# Nanobody variants against FlbT

The nanobody covered a surface of the flagellar biosynthesis repressor FlbT made up of neighbouring helices, the loops beside them and the N-terminus. Every structure and outcome here was predicted by computer, with no experimental check.

Target sequence: MALKVELKPKERIIIGQVVIRNDEQRTRFFIEGDAPILREKDILTAATADSPAKKIYLALQLMYLAEDPMHQHELYFQLVRDFVNAAPSSLPHIHEINNRILSSELYKALKAAKKLIAYEAELIENATRA

Starting nanobody: EVQLVESGGGLVQAGGSLRLSCAASGFTVSSYDMGWYRQAPGKQRVVVASIFKYGVTIYSNSVKGRFTISRDNAKNTVYLQMNSLKPEDTAVYYCAKLSSGRSPNPERRKTYWGQGTQVTVSS

Computed backbone of the complex, before any changes:
Amino acid sequence: MALKVELKPKERIIIGQVVIRNDEQRTRFFIEGDAPILREKDILTAATADSPAKKIYLALQLMYLAEDPMHQHELYFQLVRDFVNAAPSSLPHIHEINNRILSSELYKALKAAKKLIAYEAELIENATRA
Amino acid sequence: EVQLVESGGGLVQAGGSLRLSCAASGFTVSSYDMGWYRQAPGKQRVVVASIFKYGVTIYSNSVKGRFTISRDNAKNTVYLQMNSLKPEDTAVYYCAKLSSGRSPNPERRKTYWGQGTQVTVSS
């Protein structure tokens, strides 16, 4: 089945190895094939990945986009080890992400990592209130 | 047509070893991510080990250090070496041809399964 996409003016989307940047008008199209796709709202950069959980997301994003993700696997597991050592309560979120990686479900791994980012924000807020 | 045939299961004493084989036909194993799953009685099927097409191997925490996934591209076969077996490893073990997992479209993420091989670890 084809994936229907609508881009807002100037919105960017990653498809496979390219970034498409929409021009001045809204555009609609269908995507067929097995390429990684990330909408602008789901893209982190090195500059915007400003927390440990966001760095984990960025490593997964690179893994998801890469044709040969061997280096990105190594980076991910290093970051996760450090995160769990600092926050052992995160282990259920890390288990979910790791199960998705093990099953080669990298898009779902990214969605699970968004939950880790939200959990991290909750931990930081709770620590500042205590 | 994709076919996956597991073999090598059986009854083994705790602490023992088994080697599972997954003979694949209809595709080249080195071109896809491959995995071993297991399903214990009354439980969900869960992944225990994966080998990615680029050679990276990953294990669940419950088997890390005891199980080794490998492949022989000339025989188009994936293996699971299981050492230091425990009664909790008792399950039906399934070989899987994994999807790429890179498409957001769920219809493009189809996993293909073998019929499974029983592993029973006695105490």

Numbering is sequential along each chain and follows no antibody scheme. In the starting model, CDR2 lay across target Met70, His73, Phe77, Ile101 and Leu102, while CDR3 reached from target Ser104 to Tyr64, Ile37 and Met1. Each design added a mutation to the incumbent, the best design so far, and was compared with it.

## 1. Serine 103 to valine

Changing CDR3 serine 103 to valine was predicted to be harmless, with no real gain, so the incumbent stayed. Serine had skimmed target Asp34, Ala35 and Tyr107, whereas valine rested against Asp34. That closer contact may have been offset by the loss of hydrogen bonds from the binder's Arg102 backbone to target Tyr64 and from binder Arg108 to target Gly33.

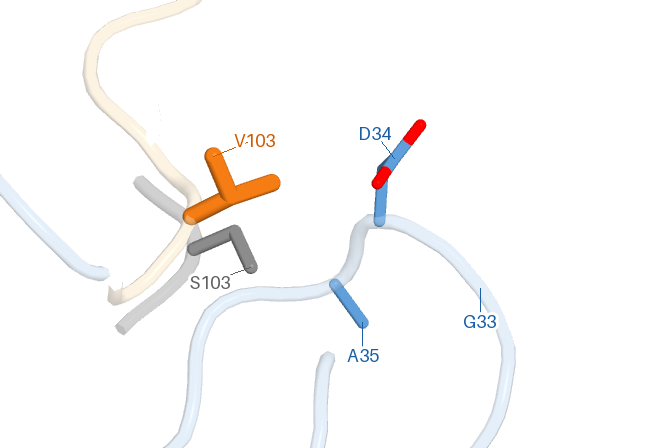
Binder serine 103 (gray) to valine (orange), with target Gly33, Asp34 and Ala35 in blue. Dashes in these pictures mark polar contacts in a single prediction; a bond that most other predictions lack is treated as absent in the text.

## 2. Serine 50 to phenylalanine

In CDR2, serine 50 to phenylalanine was predicted to be very harmful. Serine had hydrogen-bonded to the backbone of target Leu102. Phenylalanine lacks the hydroxyl and probably needed too much room, though the variant could not be placed reliably enough to read its contacts.

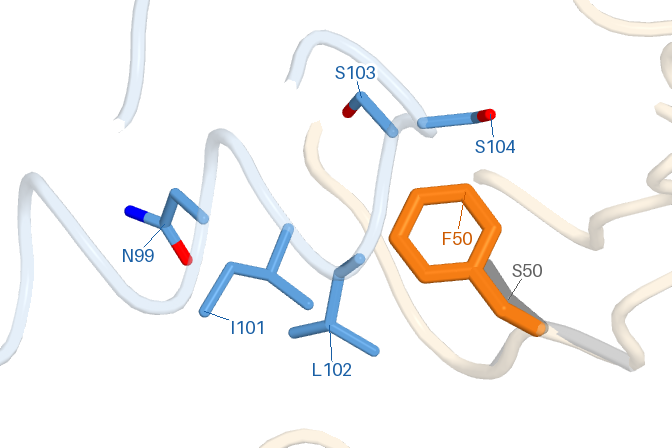
Serine 50 to phenylalanine, superimposed on the earlier pose, with target Ile101, Leu102 and Ser103.

## 3. Phenylalanine 52 to arginine

Mutating phenylalanine 52 to arginine looked harmless in the prediction, but brought no advantage and was not kept. The CDR2 ring had touched target His73, Ile101 and Ser104. Arginine retained the Ser104 contact and hydrogen-bonded to the Ile101 backbone, perhaps compensating for the ring. Binder Tyr37 also lost its hydrogen bond to target Ser103.

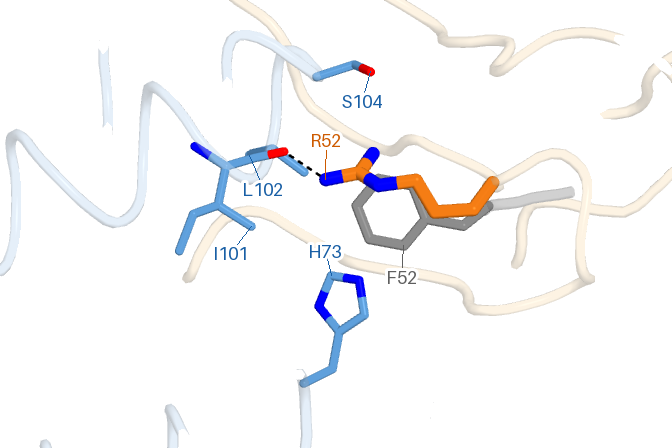
Phenylalanine 52 to arginine, beside target His73, Ile101, Leu102 and Ser104.

## 4. Serine 50 to isoleucine

The prediction for serine 50 to isoleucine was severely harmful. No dependable arrangement of the complex emerged. A branched hydrocarbon cannot replace serine's hydrogen bond to target Leu102, and it may have crowded that stretch of backbone.

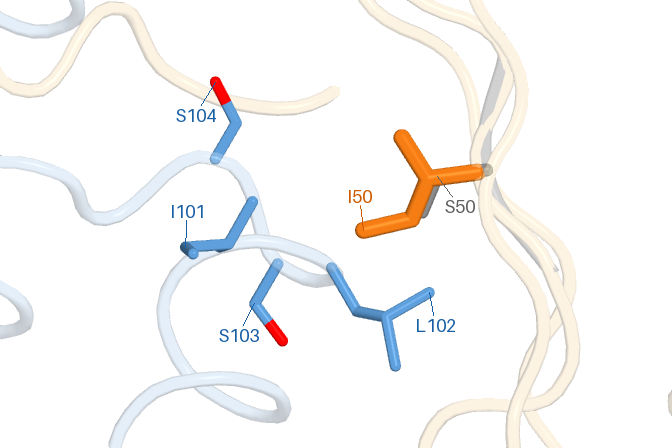
Serine 50 to isoleucine, overlaid on the earlier pose, with target Ile101 through Ser104.

## 5. Glycine 101 to alanine

Glycine 101 to alanine, in CDR3, was predicted to be helpful, and this design became the incumbent. Glycine had made backbone hydrogen bonds with target Ser104, Leu106 and Tyr107, while alanine merely grazed target Asp34.

Its neighbours found new partners: the backbones of binder Arg102 and Ser103 bonded to target Asp34, and the latter also to the target's Ala35 backbone. Binder Arg109 no longer sat near the like-charged target Lys108, although Arg102 lost its packing against target Tyr64. Alanine allows fewer backbone conformations than glycine, so the benefit plausibly came from reseating the loop.

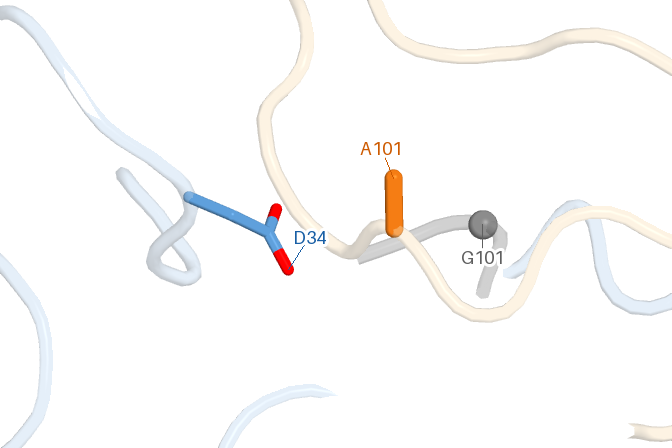
Glycine 101 to alanine near target Asp34, with the old binder superimposed on the new pose.

## 6. Proline 104 to histidine

Further along CDR3, proline 104 to histidine was predicted to be harmful. Proline had nestled among target Leu3, Ile37 and Tyr107, and histidine kept only the first two. The backbone bonds from binder Arg102 and Ser103 to target Asp34 disappeared, though the serine's side chain bonded there instead. Proline's rigid ring may have both filled the nonpolar patch and braced the loop.

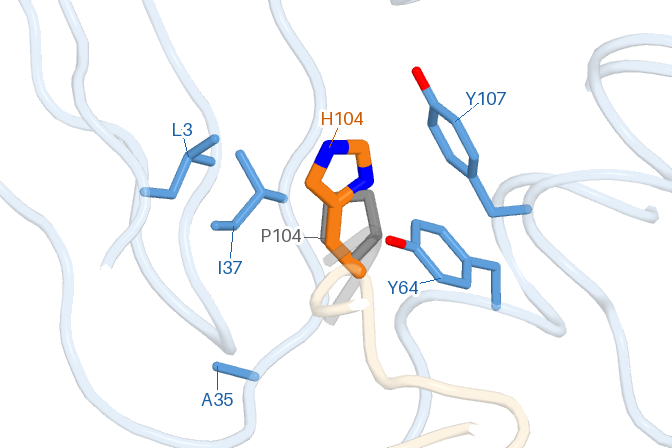
Proline 104 to histidine, with target Leu3, Ile37 and Tyr107.

## 7. Valine 56 to leucine

Lengthening CDR2 valine 56 to leucine came out as harmless in the model, leaving the incumbent in place. Valine had leaned on target Met70, and leucine leaned on target His73 instead, apparently an even trade.

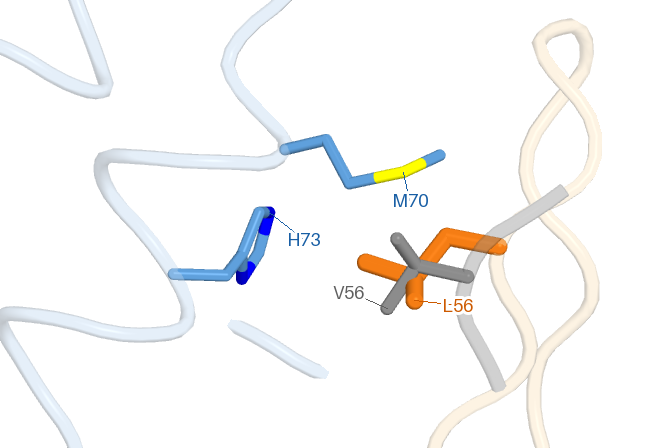
Valine 56 to leucine, next to target Met70 and His73.

## 8. Serine 99 to tyrosine

A harmful effect was predicted for serine 99 to tyrosine. This CDR3 residue's backbone had hydrogen-bonded to target Ser104, which tyrosine only brushed. Binder Ala101 gained contacts with target Ser104 and Glu105, but the loop lost bonds to target Gly33, Asp34 and Ala35. The large ring seemed to have shifted CDR3 unfavorably.

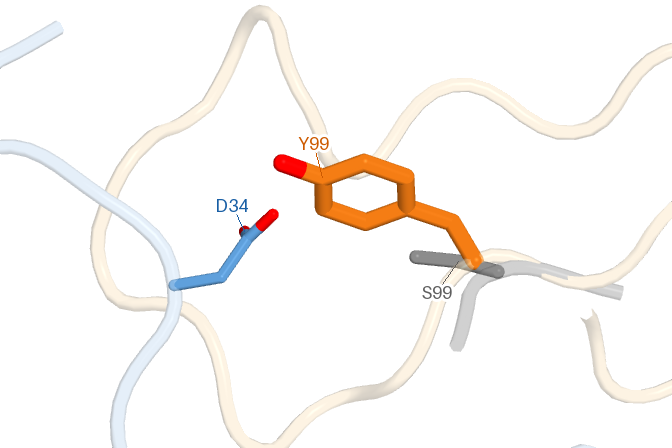
Serine 99 to tyrosine, shown with target Asp34.

## 9. Serine 50 to methionine

Serine 50 to methionine was predicted to be strongly harmful. In the incumbent, serine both touched target Leu102 and bonded to its backbone; with methionine, the nanobody's placement was uncertain. Even a flexible side chain appeared unable to stand in for the small polar one.

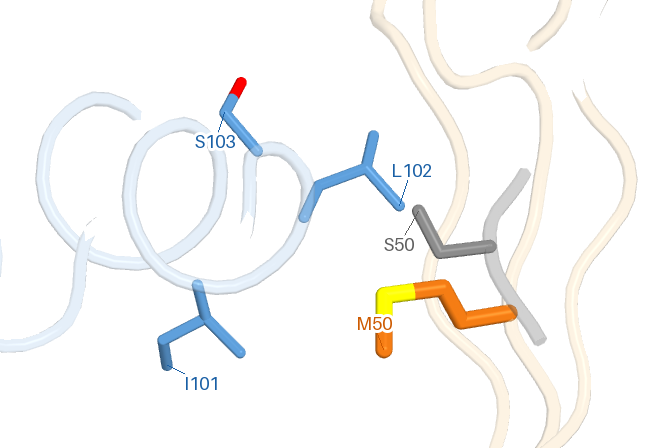
Serine 50 to methionine, with target Ile101, Leu102 and Ser103.

## 10. Serine 100 to arginine

The model rated CDR3 serine 100 to arginine as harmful. Serine had faint contact with target Asp34, while arginine stretched loosely past residues including target Tyr64, Glu67 and Leu106. Binder Arg109 gained a salt bridge to target Asp34, but the backbones of binder Arg102 and Ser103 lost their bonds to target Asp34 and Ala35, which may have mattered more.

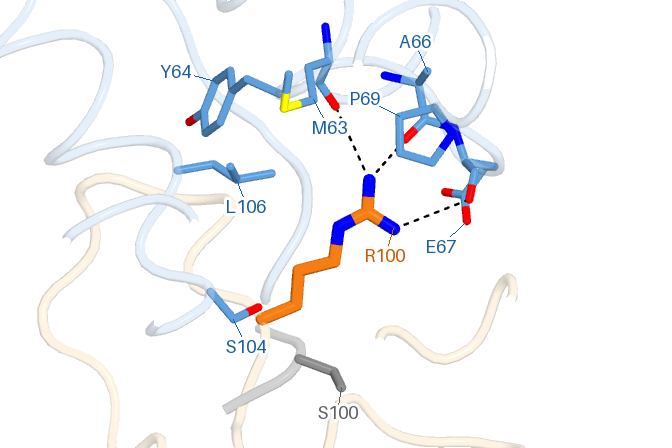
Serine 100 to arginine, among target Tyr64, Glu67, Pro69 and Leu106.

## 11. Serine 50 to tyrosine

Mutating serine 50 to tyrosine was computed to be very harmful. The complex was too uncertain to interpret. Tyrosine does carry a hydroxyl, but at the far end of a ring, probably too distant to reproduce serine's bond to the target's Leu102 backbone.

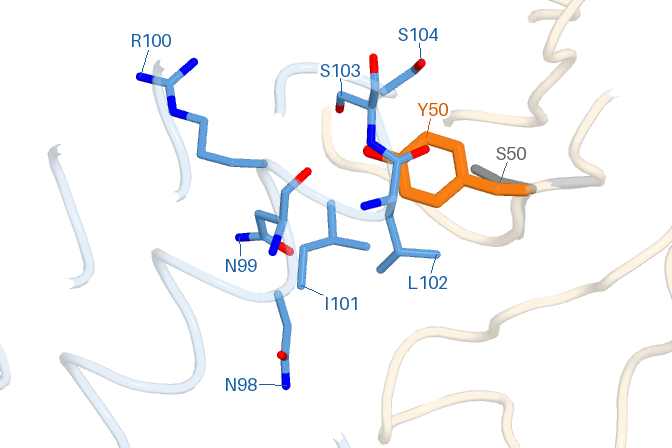
Serine 50 to tyrosine, placed on the earlier pose, with target Asn98 through Ser104.

## 12. Alanine 101 to tyrosine

Alanine 101 to tyrosine was predicted to be helpful and was carried forward. Where alanine had hardly reached target Asp34, tyrosine lay against it, while binder Arg108 gave up its contacts with target Gly33 and Asp34. Tyrosine presumably preserved alanine's restraint on the backbone while covering more of this target loop.

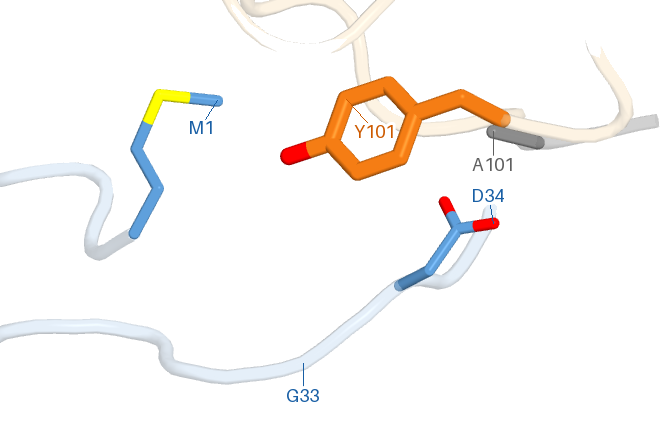
Alanine 101 to tyrosine, with target Met1, Gly33 and Asp34.

## 13. Proline 104 to histidine

On the new incumbent, proline 104 to histidine was again predicted to be harmful. Histidine bonded to the target's Ala35 backbone and stayed against Ile37, but lost proline's contacts with Leu3 and Tyr107. Binder Tyr101 moved from target Asp34 to Tyr64 and Leu106, consistent with proline having held the loop's shape.

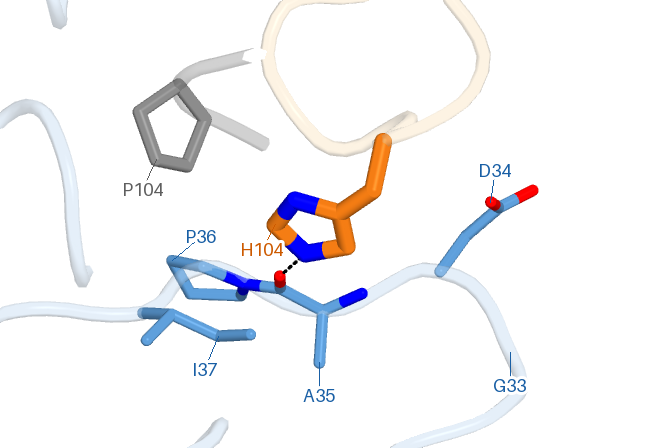
Proline 104 to histidine near target Gly33 through Ile37, with the old binder overlaid on the new pose.

## 14. Serine 103 to tryptophan

Enlarging binder serine 103 to tryptophan was highly harmful in the prediction. Tryptophan kept the backbone bond to target Ala35 and reached target Leu3, Ile37 and Tyr107, but both it and binder Arg102 lost backbone bonds to target Asp34. Since valine had been tolerated in the starting design, bulk was the likelier problem, with the ring intruding on the patch used by binder Pro104.

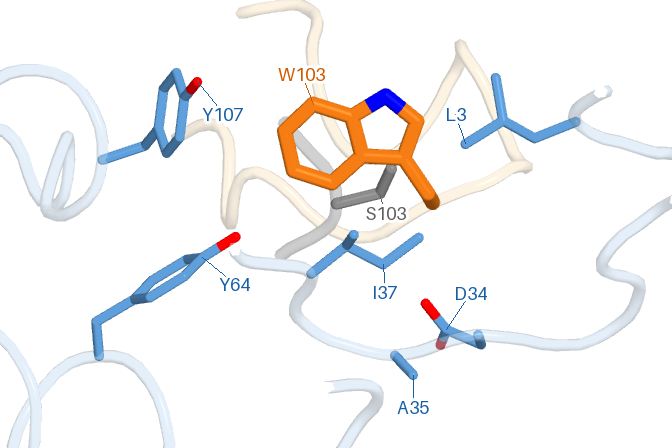
Serine 103 to tryptophan, with target Leu3, Asp34, Ile37 and Tyr107.

## 15. Leucine 98 to threonine

At the base of CDR3, leucine 98 to threonine was predicted to be harmful. Leucine had pressed against target Ser103 and Ser104. Threonine offered a hydrogen bond to Ser104 instead, and binder Tyr37 lost its bond to target Ser103. That same loss had been tolerated in design 3, which suggested that leucine's missing bulk was the greater cost.

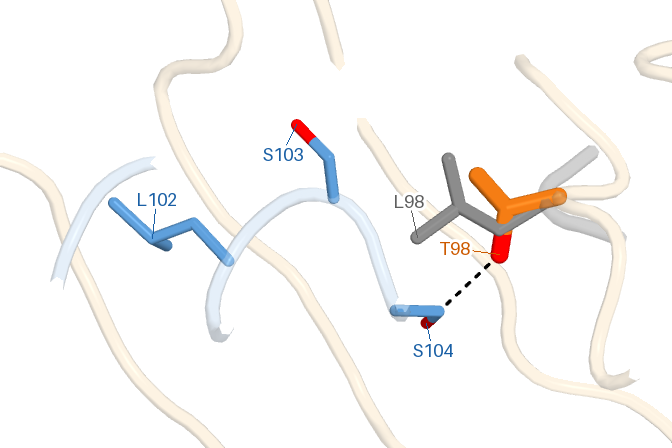
Leucine 98 to threonine, beside target Leu102, Ser103 and Ser104.

## 16. Isoleucine 58 to methionine

In CDR2, isoleucine 58 to methionine was predicted to be very helpful, and it joined the incumbent. Isoleucine had contacted target His73, Phe77 and Leu102. Methionine left His73, kept the other two and reached target Asn98 and Ile101. Its longer, unbranched chain probably fitted better into this largely nonpolar surface between helices.

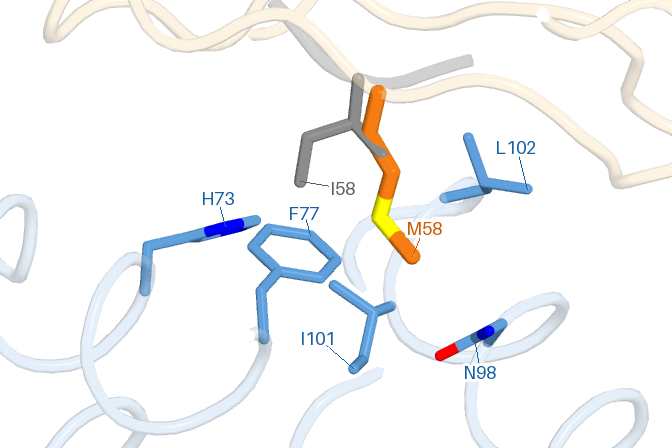
Isoleucine 58 to methionine, with target His73, Phe77, Asn98, Ile101 and Leu102.

## What the predictions favored

Design 16 was the best overall and ranked far above the start. It carried methionine at position 58 and tyrosine at 101, the latter by way of alanine.

Final nanobody: EVQLVESGGGLVQAGGSLRLSCAASGFTVSSYDMGWYRQAPGKQRVVVASIFKYGVTMYSNSVKGRFTISRDNAKNTVYLQMNSLKPEDTAVYYCAKLSSYRSPNPERRKTYWGQGTQVTVSS

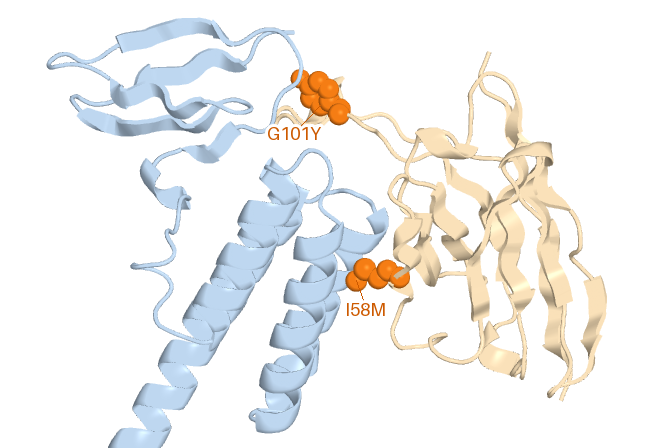
The final complex, with FlbT in pale blue, the nanobody in pale orange and the side chains that differ from the start as orange spheres.

Against the target's helices, the predictions favored a long, flexible, nonpolar side chain at binder position 58 and a small serine at 50, bonded to the backbone of target Leu102. All four larger replacements at 50 were very harmful in the models. Binder positions 52 and 56 were more forgiving, accepting arginine and leucine respectively.

In CDR3, the models preferred leucine at 98 against target Ser103 and Ser104, small residues at 99 and 100, tyrosine at 101 against target Asp34, and proline at 104 against target Ile37 and Tyr107. Binder Asp33 and Arg102 supplied polar contacts, the latter including a salt bridge to target Glu67, but neither was varied.

Besides bulk at binder position 50, the predictions argued against tyrosine at 99, arginine at 100, tryptophan at 103 and histidine at 104. Each brought new contacts, yet each cost CDR3 some of its backbone hydrogen bonding to the target loop around Asp34.